Client: The target is tetratricopeptide repeat protein 28 from Osteoglossocephalai, possibly a single domain of it: MKLDKSPFVVVSVIGQELLTASHQGASVVVLEAALKIGTCSLKLRGSVFSALSSAYWSLGNTEKSISYMQQDLEVAKTLGEQELDTCE

The starting binder is this nanobody: QVQLQESGGGLVQAGGSLRLSCAASGTSISIYNVGWYRQAPGKERELVAGINTGGITLYADSVKGRFTISRDNAKNTVYLQMNSLKPEDTAVYYCAVGSGPSVGTPRGALYWGQGTQVTVSS

Modelled complex:
Amino acid sequence: MKLDKSPFVVVSVIGQELLTASHQGASVVVLEAALKIGTCSLKLRGSVFSALSSAYWSLGNTEKSISYMQQDLEVAKTLGEQELDTCE
Amino acid sequence: QVQLQESGGGLVQAGGSLRLSCAASGTSISIYNVGWYRQAPGKERELVAGINTGGITLYADSVKGRFTISRDNAKNTVYLQMNSLKPEDTAVYYCAVGSGPSVGTPRGALYWGQGTQVTVSS
Repeated sequence: MKLDKSPFVVVSVIGQELLTASHQGASVVVLEAALKIGTCSLKLRGSVFSALSSAYWSLGNTEKSISYMQQDLEVAKTLGEQELDTCE
Repeated sequence: QVQLQESGGGLVQAGGSLRLSCAASGTSISIYNVGWYRQAPGKERELVAGINTGGITLYADSVKGRFTISRDNAKNTVYLQMNSLKPEDTAVYYCAVGSGPSVGTPRGALYWGQGTQVTVSS
């Protein structure tokens, strides 16, 4: 499949599909790689935080799950305050 | 129509206990991840405890060992048992449900309750 999306989007979609298929270990590796690639979009970063929280929750790593959950919550609060996703 | 109703809040002395309930209607609670959140005046809403569809629980460090989340699918209800309460636990407590990866965010939470006040006096 040819994608016309950013590398962050491609890698994060793969990571989220791995999570949906219950490959939590592979999912966290791929999703954390997406974070290293980075994105200027708060919405997209929050989506990856949300997925990582769920993956670590299922793996029993509650400390990392909570950490990502709090980062996702912080993204949601920021988006609610600004309504601006400034990916340029 | 899905609704969540929290109950069990109130005024309690430090060191005391309360049990919060989150009763769901219009859906089965068993299909959701469930989280309890709290918000004190002038503070941001924070996660307290969660239980996923597989029954795995998580707790904020500030409540570990004192609070216990549980789910009773037969009563369509999630509970938060709060022991050894401290004045800093004073807040409005909310339950939230989601089928997504994270409860309590726009991406994860589908429904929120209206909240129940917990006040811990010293």

Where does it sit?

Consultant: On a mostly helical surface. With each chain numbered sequentially, binder N33, N52, I56 and L58 gather around target W57. In the binder's CDR3 loop, P101 lies against target A51 and S54, while T105 hydrogen-bonds to target D72 and R107 forms a salt bridge with it. All structures and effects on binding here are computed, reflecting how a prediction rates the interface, and none is measured.

Client: What does the first candidate, T57P/G104L, do?

Consultant: Predicted binding is about the same, so the parent sequence stays. In CDR2, position 57 only grazes the target either way. In CDR3, L104 reaches target W57 and M69, but the pose shifts and other contacts go, including binder E44's salt bridge to target K77. Gains and losses may cancel.

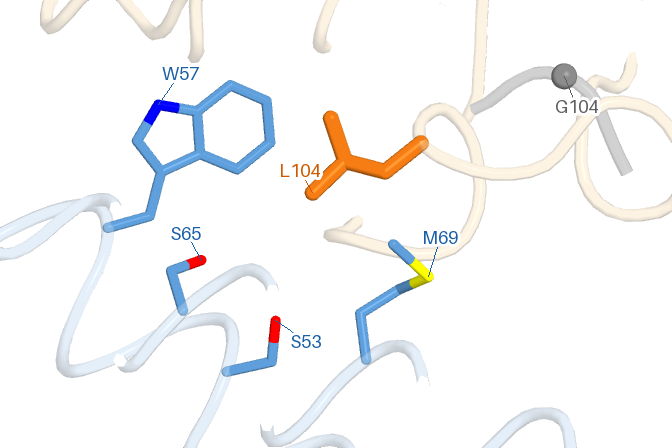
G104L near target W57 and M69, with the old side chain gray, the new one orange and target residues blue. Dashes in these pictures mark polar contacts in a single prediction; the text follows the consensus of the predictions, so the two can differ.

Client: What about P101L?

Consultant: It is level with the parent sequence by the score and is not kept. Proline rests on target A51 and S54, whereas leucine only brushes target L19, S50 and S54. That looser fit seems to cost little in this setting.

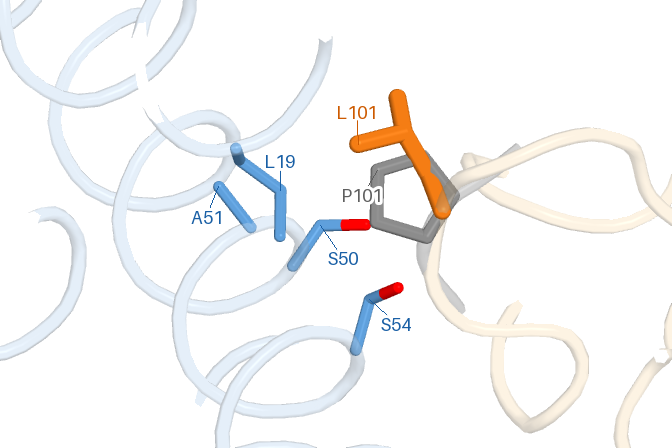
P101L beside target L19, S50, A51 and S54.

Client: And N52S/P106T/R107I?

Consultant: Predicted binding is weaker, and no reliable pose emerges. In the parent sequence, N52 leans on target W57, P106 skims target A76, and R107 pairs with target D72. Removing that charge pair could matter, but the three substitutions cannot be separated.

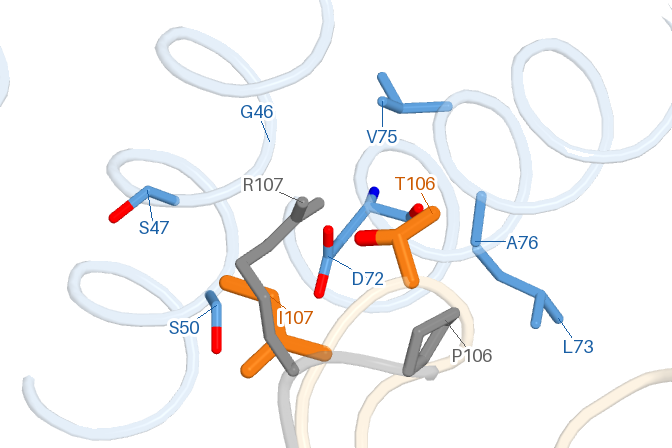
R107I and P106T overlaid on the parent pose, near target S47, D72 and A76.

Client: How does I31S/T57P fare?

Consultant: It is superior by the score and becomes the parent sequence. Position 31, in CDR1, has no steady contact before or after, and position 57 still only grazes target W57 and T62. The contacts don't explain the gain.

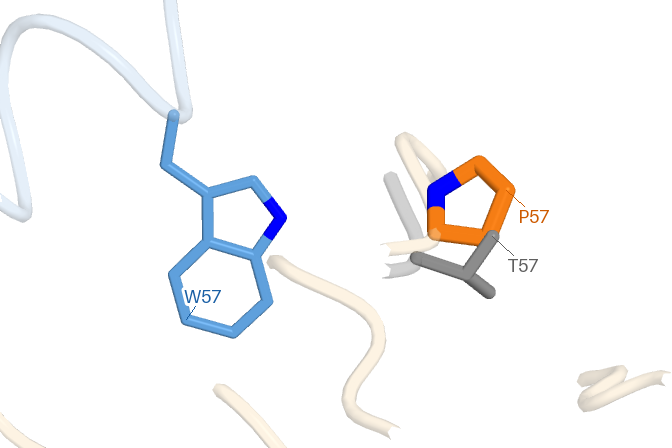
Binder substitution T57P beside target W57.

Client: What happens with G98F/T105L/P106L in CDR3?

Consultant: Predicted binding is stronger, and all three carry forward. L105 trades threonine's hydrogen bond with target D72 for contact with target W57 and M69. L106 settles against target M69, Q70 and L73, where proline merely skimmed the last of these. In the shifted pose, binder P101 and S102 gain backbone hydrogen bonds to target S54 and S50, respectively. Covering nonpolar surface plausibly helps, though no substitution is isolated, and F98 has no steady contact.

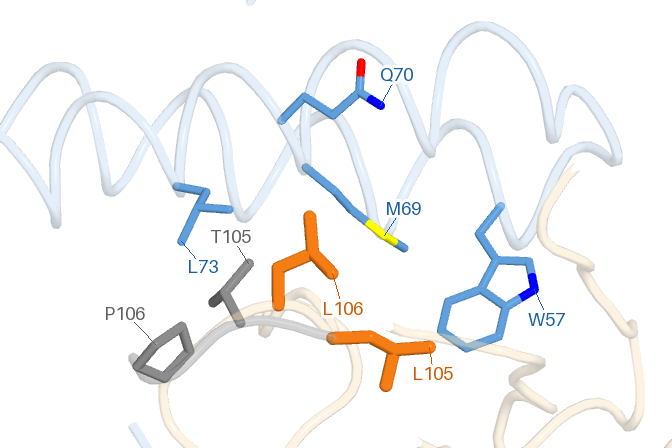
T105L and P106L with target W57, M69, Q70 and L73.

Client: What about P101L/G104L on that parent sequence?

Consultant: This candidate is inferior by the score. The replaced P101 and G104 make backbone hydrogen bonds to target S54 and S50, and both go, as does binder S102's bond to target S50. L104 meets target W57 and M69, but binder L105 and L106 each lose contact there, and L101 hardly reaches the surface. The new packing apparently fails to repay the losses.

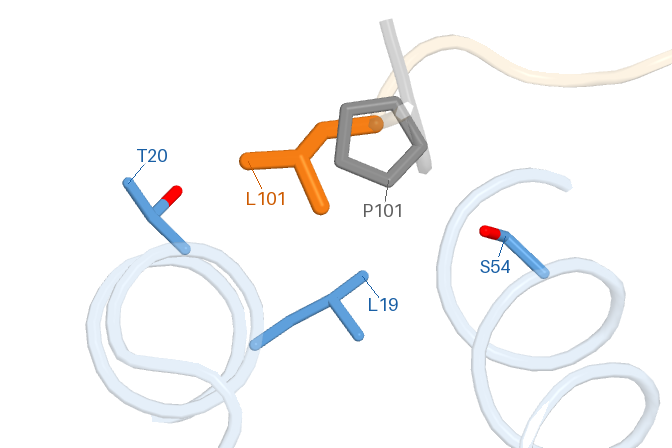
P101L near target L19, T20 and S54.

Client: And G104L alone?

Consultant: Now predicted binding is stronger, making this the parent sequence. The pose shifts, with L104 against target M69 and Q70. Binder V103 gains contact with target W57, binder L58 with target M69, and binder P101 with target S54. This broader packing seems to outweigh the lost backbone hydrogen bonds. The previous candidate differs only by P101L, which marks that substitution as the liability there.

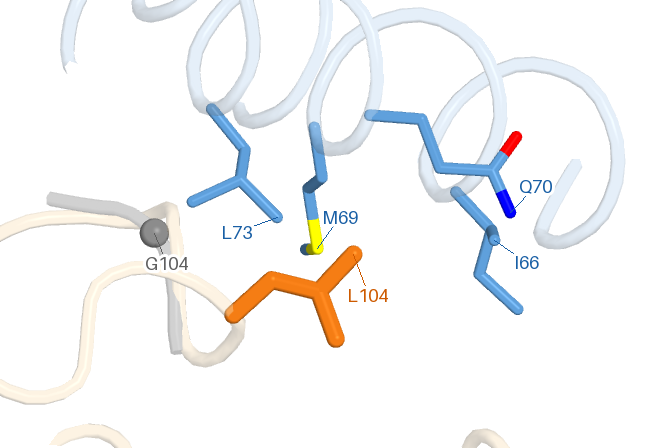
G104L with target I66, M69, Q70 and L73.

Client: What does V103N do next door?

Consultant: It makes predicted binding weaker. Valine covers target W57 and M69, whereas asparagine turns to target S50 and S53, hydrogen-bonding to the former. As the pose moves, binder L58 loses target M69 and binder L104 loses target Q70. A polar bond, which must compete with water, is probably a poor exchange for that packing.

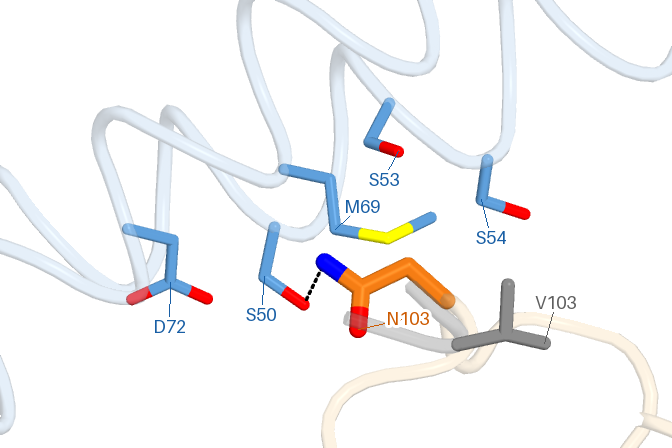
V103N among target S50, S53, S54 and M69.

Client: How about S28T in CDR1?

Consultant: Predicted binding is essentially unchanged, and the parent sequence stands. Neither side chain holds a contact with the target. Binder L58 slips off target M69 at no evident cost.

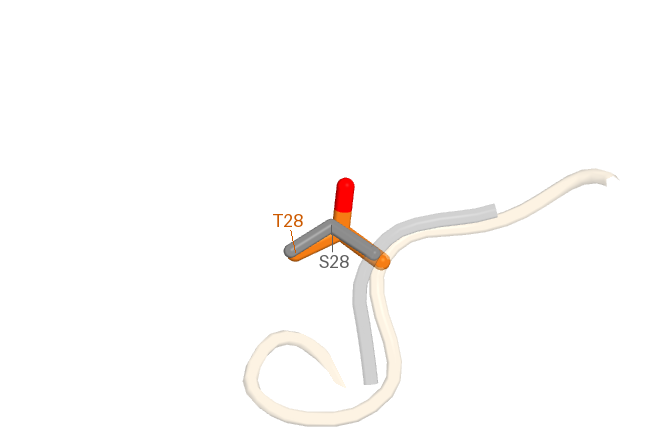
S28T, with no target residue close enough to draw.

Client: And S102L, back in CDR3?

Consultant: By the score it is far inferior. Serine only brushes target D72, and leucine only brushes target S54, but the neighbors suffer: binder P101, V103 and L104 lose their packing with target S54, M69 and Q70, respectively. The loop may need a small, polar residue here to seat properly.

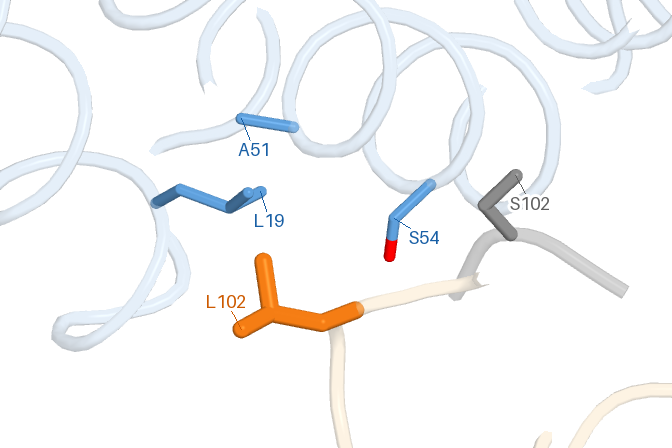
S102L near target L19, A51 and S54.

Client: What comes of S102P/L104I?

Consultant: Much weaker predicted binding. P102 makes only glancing contact with target S50, while I104 keeps target M69 but loses target Q70. Proline restricts the backbone and lacks serine's hydroxyl, and isoleucine branches closer to the backbone than leucine. Either could spoil the fit.

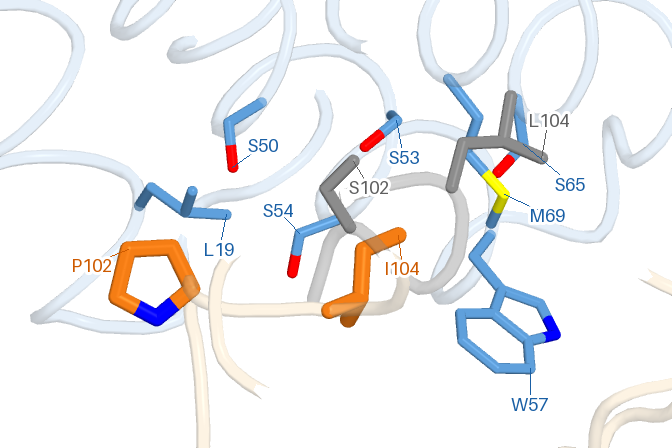
L104I and S102P with target S50, S54, W57 and M69.

Client: How does P101N compare?

Consultant: It is far inferior to the parent sequence by the score. Proline's packing against target S50 and S54 gives way to a backbone hydrogen bond with the latter. The pose shifts, and binder V103 leaves target W57 and M69 for target S50, S53 and S54. Proline's rigid ring may be what keeps this version of the loop facing the nonpolar patch.

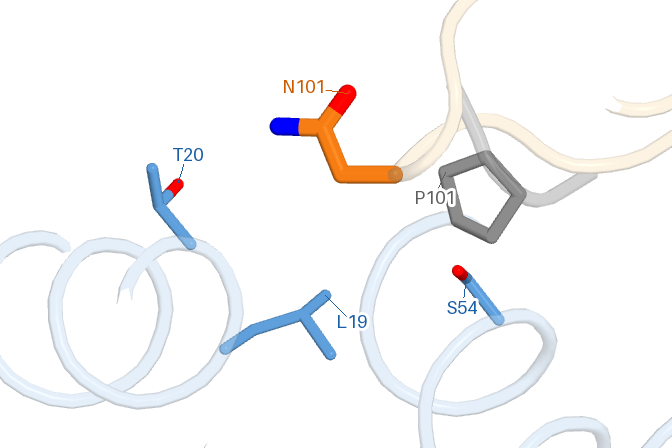
P101N beside target L19, T20 and S54.

Client: What about L105R?

Consultant: Predicted binding is stronger, and arginine joins the parent sequence. Like leucine, it lies along target L73 and A76, and it adds a salt bridge to target D72. Its long hydrocarbon stem and positive tip seem well matched to nonpolar surface bordering an acid.

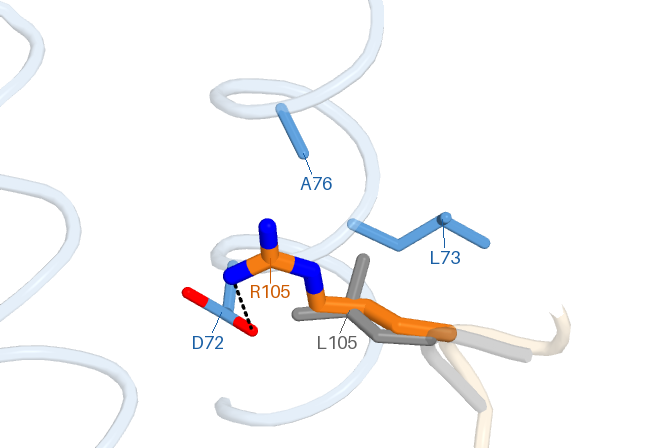
L105R with target D72, L73 and A76.

Client: And L58F in CDR2?

Consultant: That leaves predicted binding much weaker. Phenylalanine touches the same target residues as leucine: W57, T62, I66 and M69. However, the pose shifts, binder S102 loses the hydrogen bonds it now makes to target S50 and D72 in the parent sequence, and binder R105 comes off target L73. The bulkier ring may push the binder out of register.

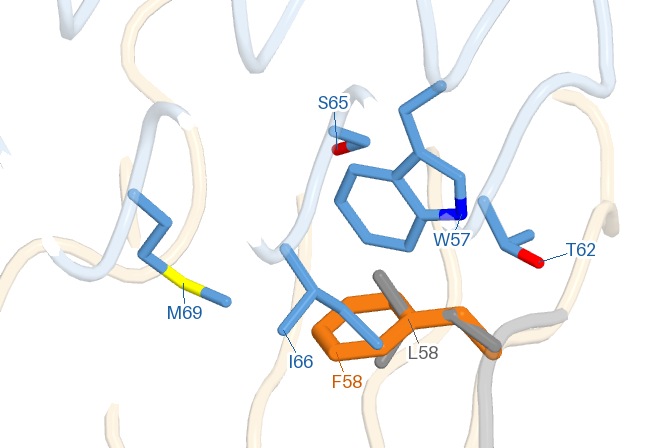
L58F among target W57, T62, I66 and M69.

Client: What does G50D/P57A do in the same loop?

Consultant: The candidate is far inferior by the score and cannot be placed with confidence. In the parent sequence, G50 and P57 both lightly touch target W57. Aspartate may crowd a charge against that ring, or losing proline may loosen the loop, but without a pose both are guesses.

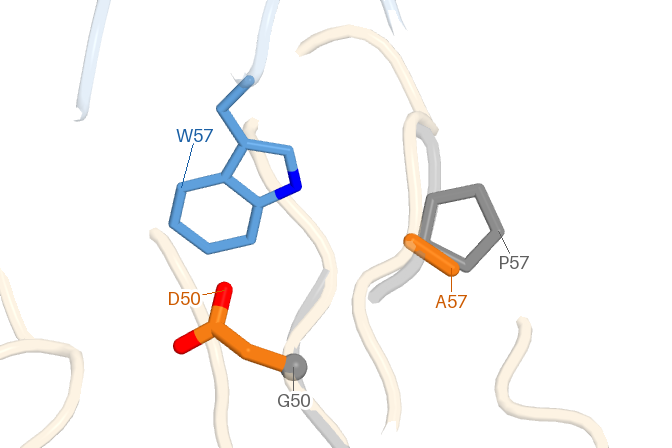
G50D and P57A overlaid on the parent pose, beside target W57.

Client: What if L104G restores the glycine?

Consultant: Predicted binding becomes much weaker. Leucine's packing against target M69 and Q70 dwindles to faint contact with target M69 and L73. Binder S102 loses its hydrogen bonds, and binder R105 loses target L73. Gains elsewhere, including binder E44's salt bridge to target K77, do not compensate, which suggests that leucine anchors this loop.

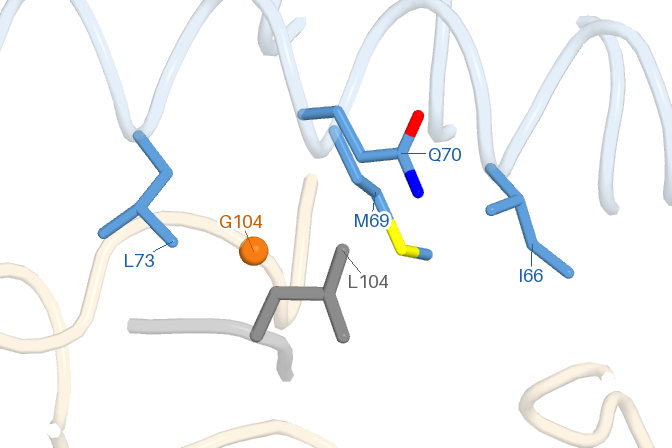
L104G near target I66, M69, Q70 and L73.

Client: Which design comes out best overall?

Consultant: The one carrying I31S/T57P/G98F/G104L/T105R/P106L. Its predicted binding is far stronger than the starting design's, and its modelled interface is confident. Its sequence is: QVQLQESGGGLVQAGGSLRLSCAASGTSISSYNVGWYRQAPGKERELVAGINTGGIPLYADSVKGRFTISRDNAKNTVYLQMNSLKPEDTAVYYCAVFSGPSVLRLRGALYWGQGTQVTVSS

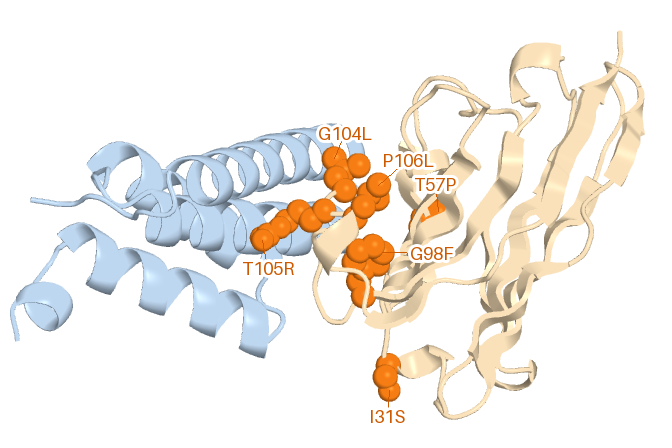
The whole final complex, with the target pale blue, the binder pale orange and side chains that differ from the start as orange spheres.

Client: So what does this target want from a binder?

Consultant: The predictions favor snug coverage of target W57 and M69. Binder N33, N52 and I56 surround the tryptophan, with I56 adding a backbone hydrogen bond. Aliphatic side chains complete the patch: binder L58 and V103 touch both residues, and binder L104 spans target M69 and Q70. Context seems to matter, since G104L brings no gain when paired with T57P in the starting design.

Beside that patch, they favor arginine at binder 105 to pair with target D72 while covering target L73 and A76, a small serine at binder 102 to hydrogen-bond with target S50 and D72, and proline at binder 101 against target S54.

In this binder, they argue against an aromatic ring at 58, leucine at 102, glycine at 104, and trading packing for a hydrogen bond at 101 or 103. A new contact is best avoided when it pulls its neighbors off the target.